Researcher: The target is a helix-hairpin-helix domain-containing protein from Rhizobium sp. P32RR-XVIII, possibly just one domain of it: MPRSSQSSMKTGQKDNRDPPVTSYLPGWVARALAANGIRRLAEAASMSDADLLKLPGIGKASVKLIRSASRKSRREHRGQTSGTTT

The starting binder is a nanobody: QVQLVESGGGLVQPGGSLRLSCAASGNYFSLIDMGWYRQAPGKQRELVAHITSGGSTNYADSVKGRFTISRDNAKNTVYLQMNSLKPEDTAVYYCNEVPSDPVIPRSSYVSAPSSWGQGTQVTVSS

Here is the predicted structure of the unmutated complex.
């Protein structure tokens, strides 16, 4: 049996449990994070507010958006995980 | 990132009116600031109207009192009502995100790499 019958845009958007910053954040936030070497939402979300605010181009509005994006991502992955047999 | 489709442009006489629409995609539209930009031939793109996620507005001095920006978050749509149009308003009009973090320089608003729509042409000519 083929390992996966999934070969579509869903596959191109795979790894929703570790999404890129571009998936849940406006472009100006995602670019500021990328300029600081941060491309995954989980990486940004793991930083404290104080550490995020030290990054050039990242202020309070960006931090709020990062936290909102992290919560949305966790909600979507939680539903995904609870519905699937391991 | 949002995808953006501008519409509503056209040819109008001085003193006339037009209403521009911007259809945005994306599930974070209600959280972000939006703006209308314009680019006249041979000029840099400039921000002419700005609306925050909370509905507060700001305008370039050249359009204050004549242009009104508004948004409908249920429709993911931004509007620009343009009244008392002048020949100097002739440009291609674009909508896009506006950085809402004050640490972002204003010069970055128009030159930051971003996905731009095709825009909508507004021509004011007698």
């Amino acid at each position: 049996m083929p390992r996966s019958s999934q070969s579509s845009m869903k596959t191109g958007q795979k790894d929703n449990r570790d999404p890129p910053v571009t998936s849940y954040l406006p472009g100006w936030v995602a670019r500021a994070l990328a300029a600081n070497g941060i491309r995954r939402l989980a990486e940004a979300a793991s930083m404290s507010d104080a550490d995020l605010l030290k990054l050039p181009g990242i202020g309070k509005a960006s931090v709020k958006l990062i936290r909102s994006a992290s919560r949305k991502s966790r909600r979507e992955h939680r539903g995904q995980t609870s519905g699937t047999t391991t | 990132q949002v995808q953006l489709v501008e519409s509503g442009g056209g040819l109008v006489q001085p003193g006339g009116s037009l209403r521009l629409s911007c259809a945005a995609s994306g599930n974070y539209f209600s959280l972000i600031d939006m703006g209308w930009y314009r680019q006249a031939p041979g000029k840099q793109r400039e921000l002419v109207a700005h609306i925050t996620s909370g509905g507060s507005t700001n305008y370039a001095d050249s359009v204050k009192g004549r242009f009104t920006i508004s948004r409908d978050n249920a429709k993911n749509t931004v509007y620009l009502q343009m009244n008392s149009l002048k020949p100097e308003d002739t440009a291609v009009y674009y909508c896009n995100e506006v950085p809402s973090d004050p640490v972002i320089p204003r010069s970055s608003y128009v030159s930051a790499p971003s996905s731009w729509g095709q825009g909508t042409q507004v021509t004011v000519s007698s």

Where do they meet?

Modeller: On a patch of target helices and loops that takes in T22 to W28, R31, G57 to S62, and a helical stretch from L65 onward. The nanobody, numbered sequentially rather than by an antibody scheme, brings in CDR1, CDR3 and framework residue Q1. All structures and effects on binding here are computed, not measured.

Researcher: What happens with Y28T and I104L together in the binder?

Modeller: They are predicted to weaken binding greatly. In the starting design, Y28 in CDR1 rests against target Y24, L25 and P26, and I104 in CDR3 meets target G57. Threonine offers much less surface than tyrosine, and leucine branches differently from isoleucine. The mutant has no reliable placement, though, and neither edit can be blamed alone.

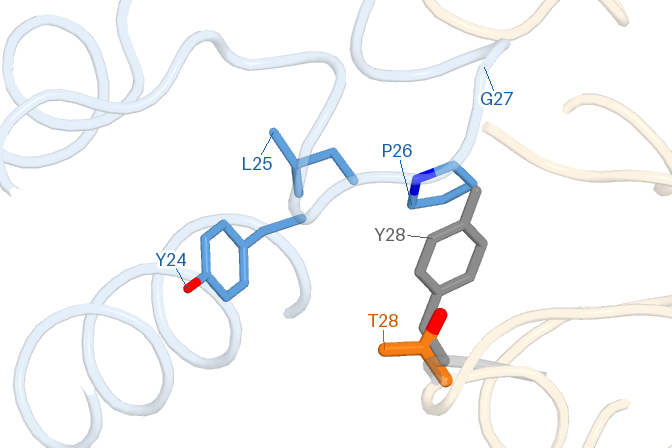
Y28T overlaid on the parent's pose near target Y24 to G27, with the old side chain gray, the new one orange and target residues blue. Throughout, dashed lines are the polar contacts of just the one model drawn; the description keeps to bonds found in a majority of the models.

Researcher: What about A112L in CDR3?

Modeller: That is a large predicted gain. Alanine only grazes target R31, whereas leucine lies against both W28 and R31 and forms a backbone hydrogen bond to R31. A longer nonpolar chain probably suits the indole ring and the arginine's hydrocarbon stem. Binder E97 also gains a hydrogen bond to the W28 backbone, while S100 eases away from W28. This mutant becomes the parent sequence.

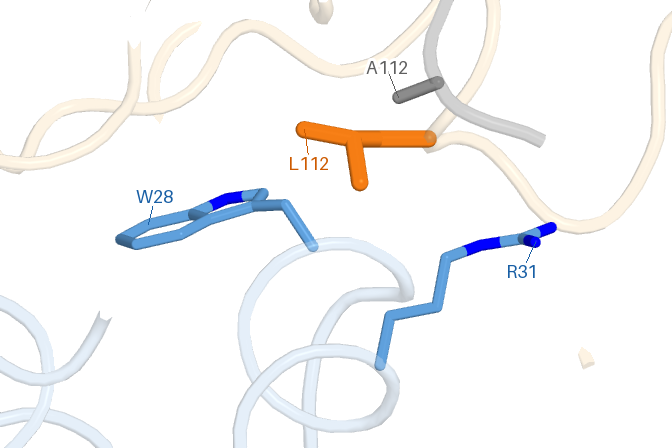
A112L beside target W28 and R31.

Researcher: And S100G, in the same loop?

Modeller: It underperforms badly in silico. Serine and glycine both just brush target W28 and A61, and binder D101 even adds a hydrogen bond to the target's K60 backbone, so the contacts don't explain it. Glycine may leave CDR3 too flexible.

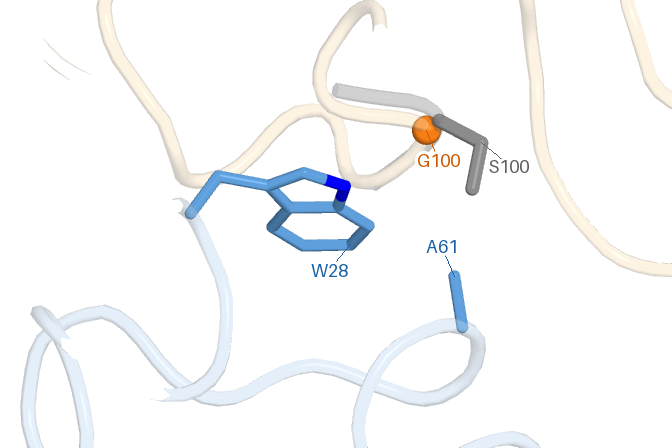
S100G with target W28 and A61.

Researcher: Suppose the binder takes Y28M and L112M.

Modeller: The mutant is predicted to bind more tightly. M28 keeps tyrosine's contact with target L25 but trades Y24 and P26 for S68, A69 and K72, perhaps because a flexible chain can settle along that helix. M112 retains leucine's contacts with target W28 and R31. Binder S111 and P113 gain backbone hydrogen bonds to R31, and D101 bonds to the K60 backbone. The credit can't be divided, and both edits enter the parent sequence.

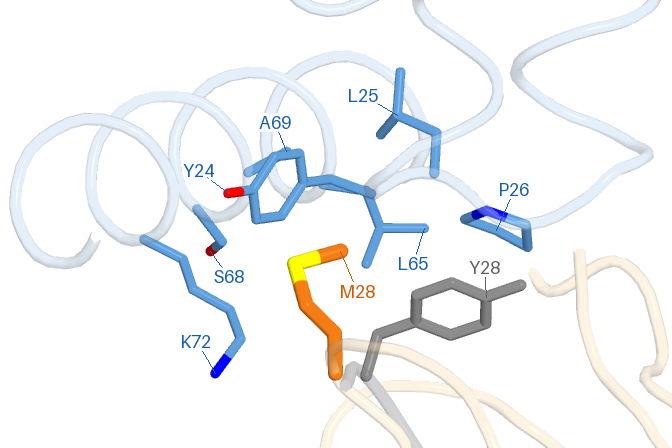
Y28M among target Y24, L25, P26, L65, S68, A69 and K72.

Researcher: How does I32V with I104K fare?

Modeller: The pair is predicted to be very harmful. In the parent sequence, CDR1's I32 touches target P26, and I104 lies against target W28 and G57. Valine shortens one nonpolar side chain, and lysine brings a charge to the other position. Either could matter, but the mutant's pose is too uncertain to show new contacts.

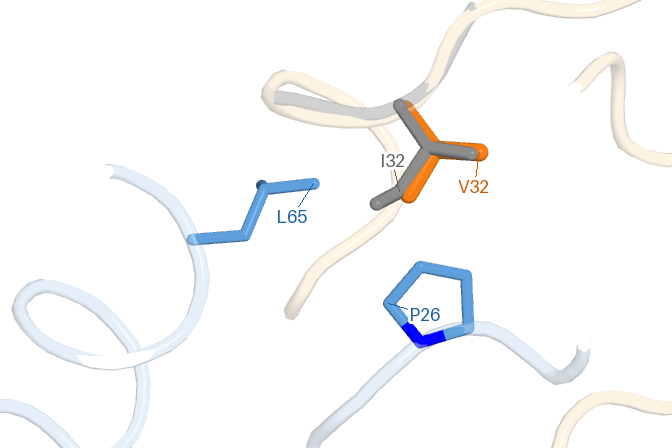
I32V superimposed on the parent's pose, near target P26 and L65.

Researcher: What does D101G do in CDR3?

Modeller: It causes a large predicted loss, with no dependable docking. D101 nestles against target W28, G59 and A61, and hydrogen-bonds to the backbone from G59 through S62 and to the S62 side chain. A loop running into a helix typically exposes backbone NH groups, which suit a carboxylate. Glycine has no side chain to accept those bonds.

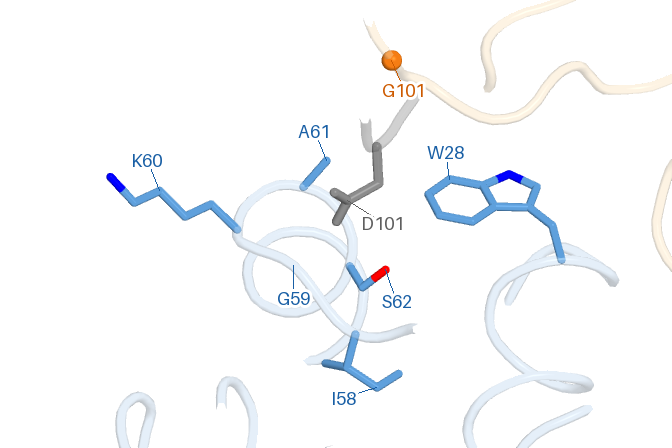
D101G in the parent's pose, with target W28 and I58 to S62.

Researcher: And a bigger residue there, D101Y?

Modeller: Tyrosine is also predicted to weaken binding sharply, and the binder's position becomes uncertain. Presumably an uncharged, bulky ring cannot reproduce aspartate's compact hydrogen bonding with target G59 to S62.

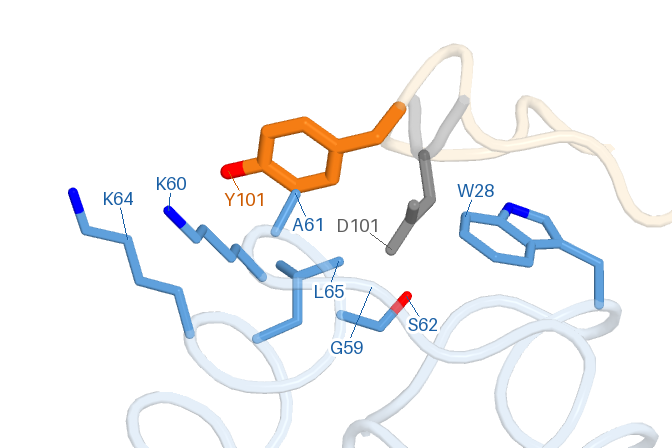
D101Y with target W28, G59 to S62, K64 and L65.

Researcher: What about V103H, further along CDR3?

Modeller: The mutant is predicted to bind far more weakly. Valine fits against the target's G57, I58 and G59 loop, while histidine only skims I58 and G59. Binder S111 and M112 lose their backbone bonds to target R31 too. A small nonpolar side chain seems to seat better here, which may help position the rest of CDR3.

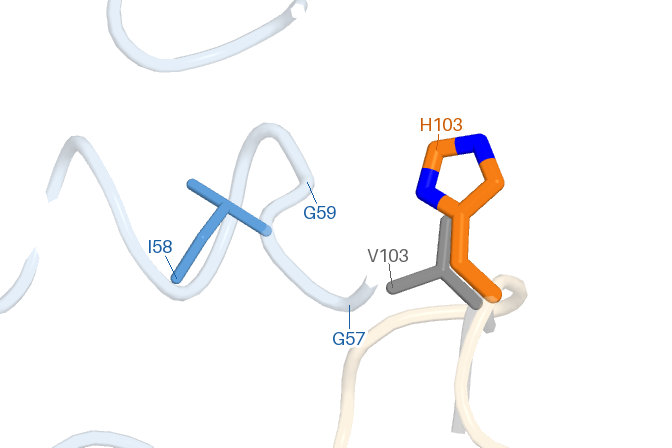
V103H beside target G57, I58 and G59.

Researcher: How about E97Y with S111A, both in CDR3?

Modeller: That mutant falls far below the parent sequence in silico and lacks a trustworthy pose. E97 lies against target P26 and W28 and hydrogen-bonds to the G27 and W28 backbone, which tyrosine is unlikely to imitate. S111 bonds to target R31 through its backbone, which alanine also has. That makes E97Y the likelier cause, though the pair doesn't isolate it.

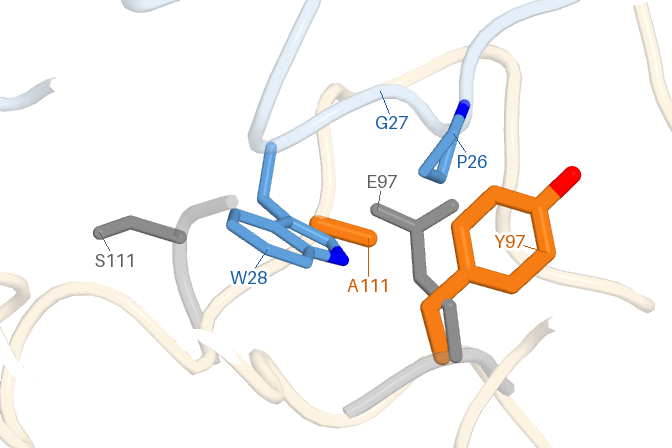
E97Y and S111A, overlaid on the parent's pose, with target P26, G27 and W28.

Researcher: What is the effect of N27S in CDR1?

Modeller: It is predicted to be harmless, with no real gain. Asparagine hydrogen-bonds to the target's S23 backbone and touches Y24 and K72. Serine keeps only K72, but binder M28 picks up Y24, possibly compensating. The parent sequence keeps N27.

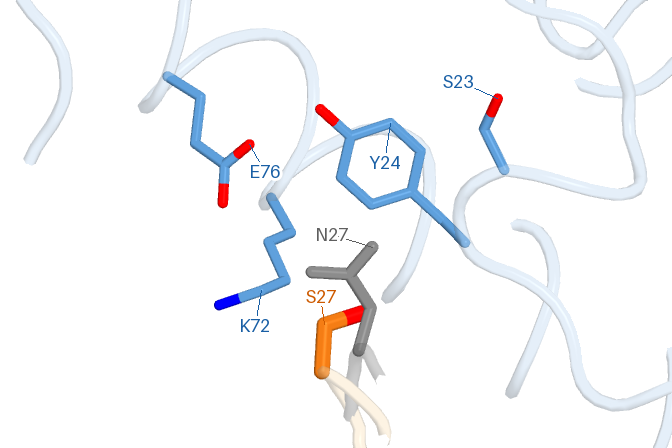
N27S with target S23, Y24, K72 and E76.

Researcher: And D101E, which keeps the charge?

Modeller: It is predicted to be severely harmful, and no convincing arrangement emerges. Glutamate's extra methylene may push the carboxylate out of register with target G59 to S62. Together with the glycine and tyrosine results, this suggests the site needs aspartate's length as well as its chemistry.

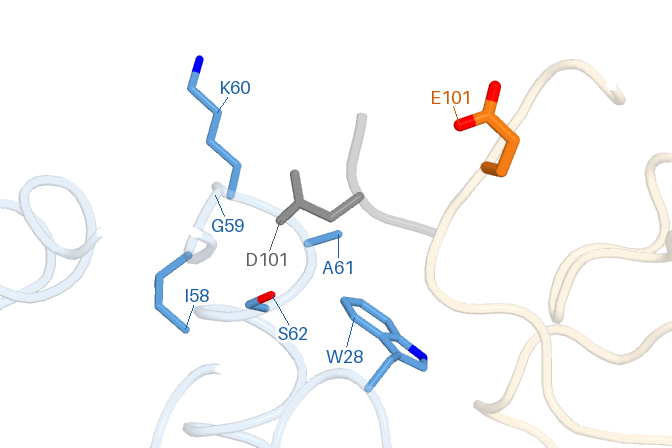
D101E placed on the parent's pose, near target W28 and I58 to S62.

Researcher: What happens with binder I32Y?

Modeller: The predicted loss is large. Tyrosine keeps isoleucine's contact with target P26, reaches L25 and hydrogen-bonds to its backbone. Elsewhere, however, binder N27 loses its bond to S23, S111 its bond to R31, and M112 its contact with W28. The ring may shift the whole binder, costing more than it adds locally.

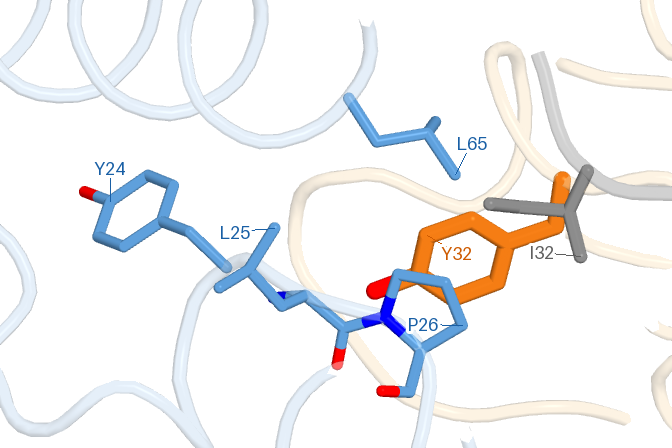
I32Y near target Y24, L25, P26 and L65.

Researcher: How does E97D compare?

Modeller: It underperforms by a wide margin in silico. Aspartate still touches target P26 and W28 and bonds to the G27 backbone, but misses the W28 backbone. Binder Y109 comes against W28 while M112 leaves it, and S111 and M112 lose their backbone bonds to R31. The shorter acid probably lacks the reach to preserve the parent's arrangement.

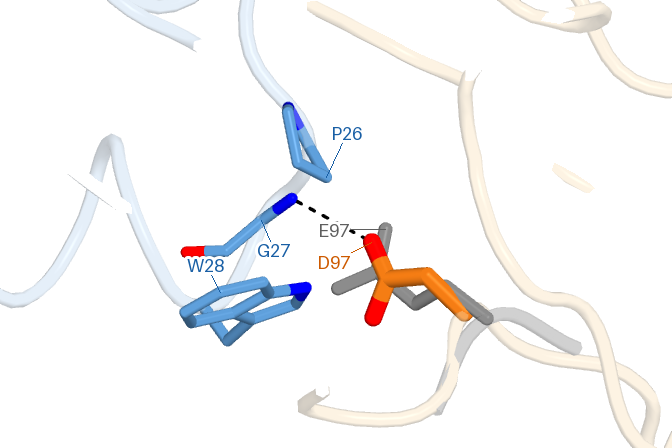
E97D beside target P26, G27 and W28.

Researcher: What about M28F and L31P in CDR1?

Modeller: Together they are predicted to weaken binding, though not drastically. F28 keeps target S68 and A69, gains Y24, P26 and L65, and gives up L25 and K72. P31 rests on L65, whereas leucine only grazed L65 and S68. Those contacts don't account for the drop. Proline might strain the loop, or the ring might fit less well than methionine.

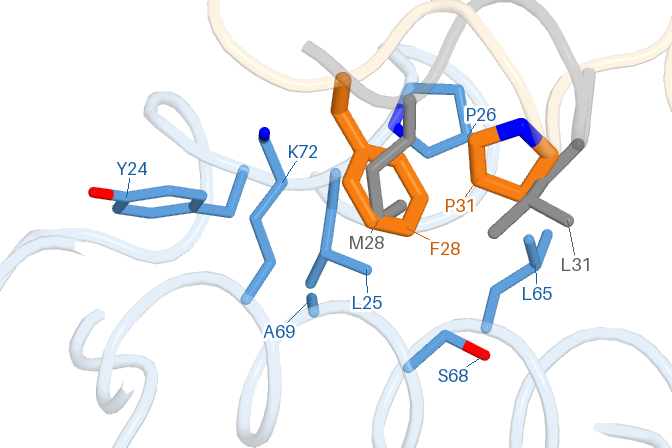
M28F and L31P with target Y24, L25, P26, L65, S68, A69 and K72.

Researcher: And E97H in the binder?

Modeller: Predicted binding is much weaker, with no well-defined pose. Histidine can form hydrogen bonds, but its rigid, usually neutral ring is probably a poor substitute for a carboxylate reaching the target's G27 and W28 backbone.

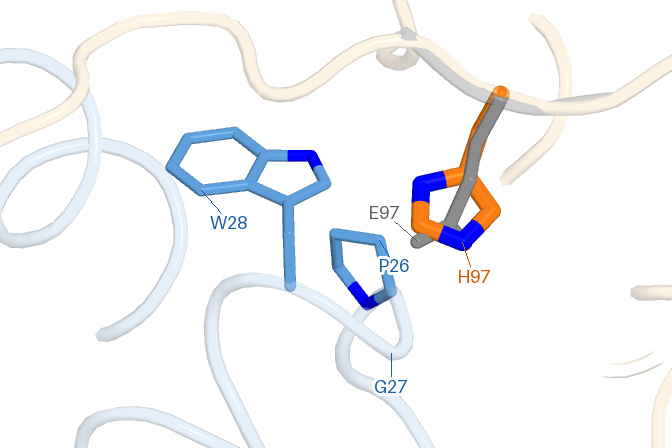
E97H superimposed on the parent's pose, with target P26, G27 and W28.

Researcher: Suppose CDR3 takes V103T and M112L.

Modeller: That is a clear predicted loss. Threonine has valine's shape but is more polar, and it makes no lasting contact where valine met target G57 to G59. L112 keeps W28 and the backbone bond to R31 but no longer lies against R31. Binder D101 loses its close fit with G59 and its K60 bond, and N27 its S23 bond. Leucine served well at 112 earlier, so V103T is the stronger suspect, but it isn't tested alone.

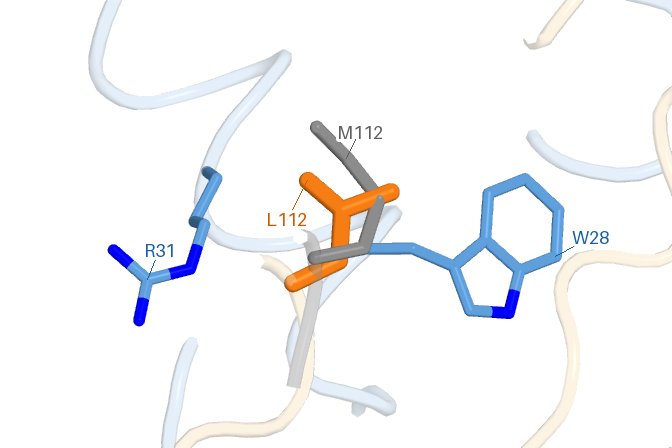
M112L beside target W28 and R31.

Researcher: What does E97L do?

Modeller: Leucine is predicted to be very harmful, leaving the binder without a credible placement. It could offer nonpolar surface to target P26 and W28, but its side chain cannot hydrogen-bond. With the other substitutions here, that points to a need for both glutamate's reach and its carboxylate.

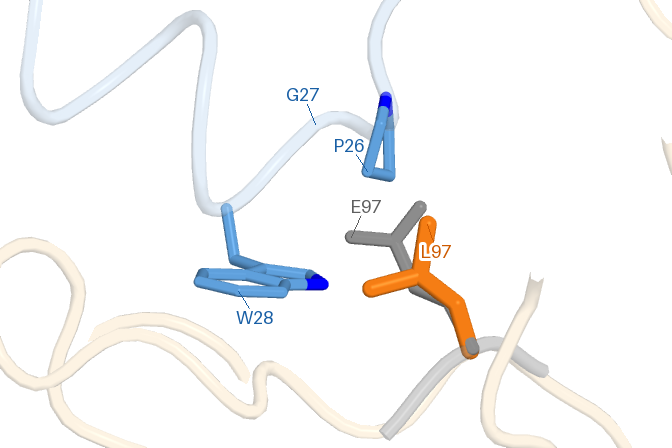
E97L in the parent's pose, near target P26, G27 and W28.

Researcher: And binder S100R?

Modeller: It is predicted to weaken binding substantially. Serine only lightly contacts target W28, A61 and L65, and the mutant's pose is too doubtful to read. Arginine may crowd that space. Since glycine also fares poorly, serine may matter for the loop's shape beside D101.

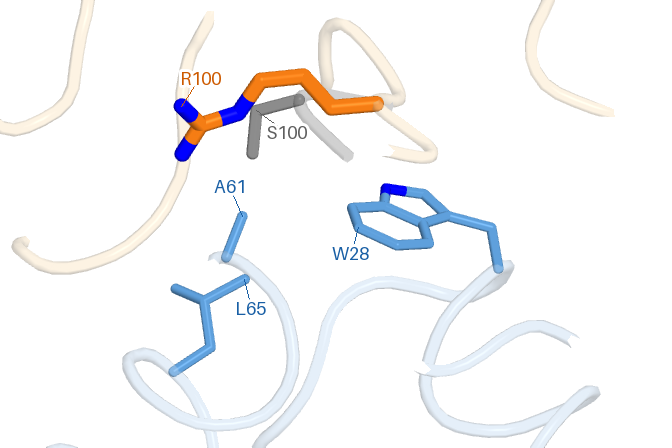
S100R with target W28, A61 and L65.

Researcher: Which design comes out best overall?

Modeller: The one carrying Y28M and A112M, the latter reached by way of leucine. It far outperforms the start in silico, and its interface is predicted with confidence.

Its sequence is: QVQLVESGGGLVQPGGSLRLSCAASGNMFSLIDMGWYRQAPGKQRELVAHITSGGSTNYADSVKGRFTISRDNAKNTVYLQMNSLKPEDTAVYYCNEVPSDPVIPRSSYVSMPSSWGQGTQVTVSS

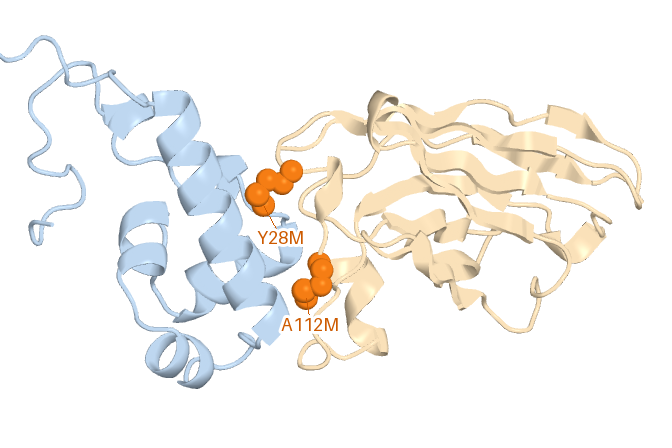
The whole final complex, with the target pale blue, the binder pale orange and side chains that differ from the start as orange spheres.

Researcher: So what does this target want from a binder?

Modeller: The predictions favor two acids of specific lengths in CDR3: glutamate at 97 for the target's G27 and W28 backbone, and aspartate at 101 for G59 to S62. Around them, they favor methionine or leucine at 112 against target W28 and R31, compact nonpolar valine at 103, and serine at 100. Isoleucine at 104 is worth keeping, though it changes only in paired edits.

In CDR1 they favor isoleucine at 32 against target P26 and, on paired evidence, methionine at 28 along the helix bearing S68, A69 and K72. Position 27 accepts asparagine or serine.

They argue against replacing either acid, even with the other, against rings at 32 or 103, and against glycine or arginine at 100. A new local contact appears to be a poor trade if it loosens CDR3's hold on target W28 and R31.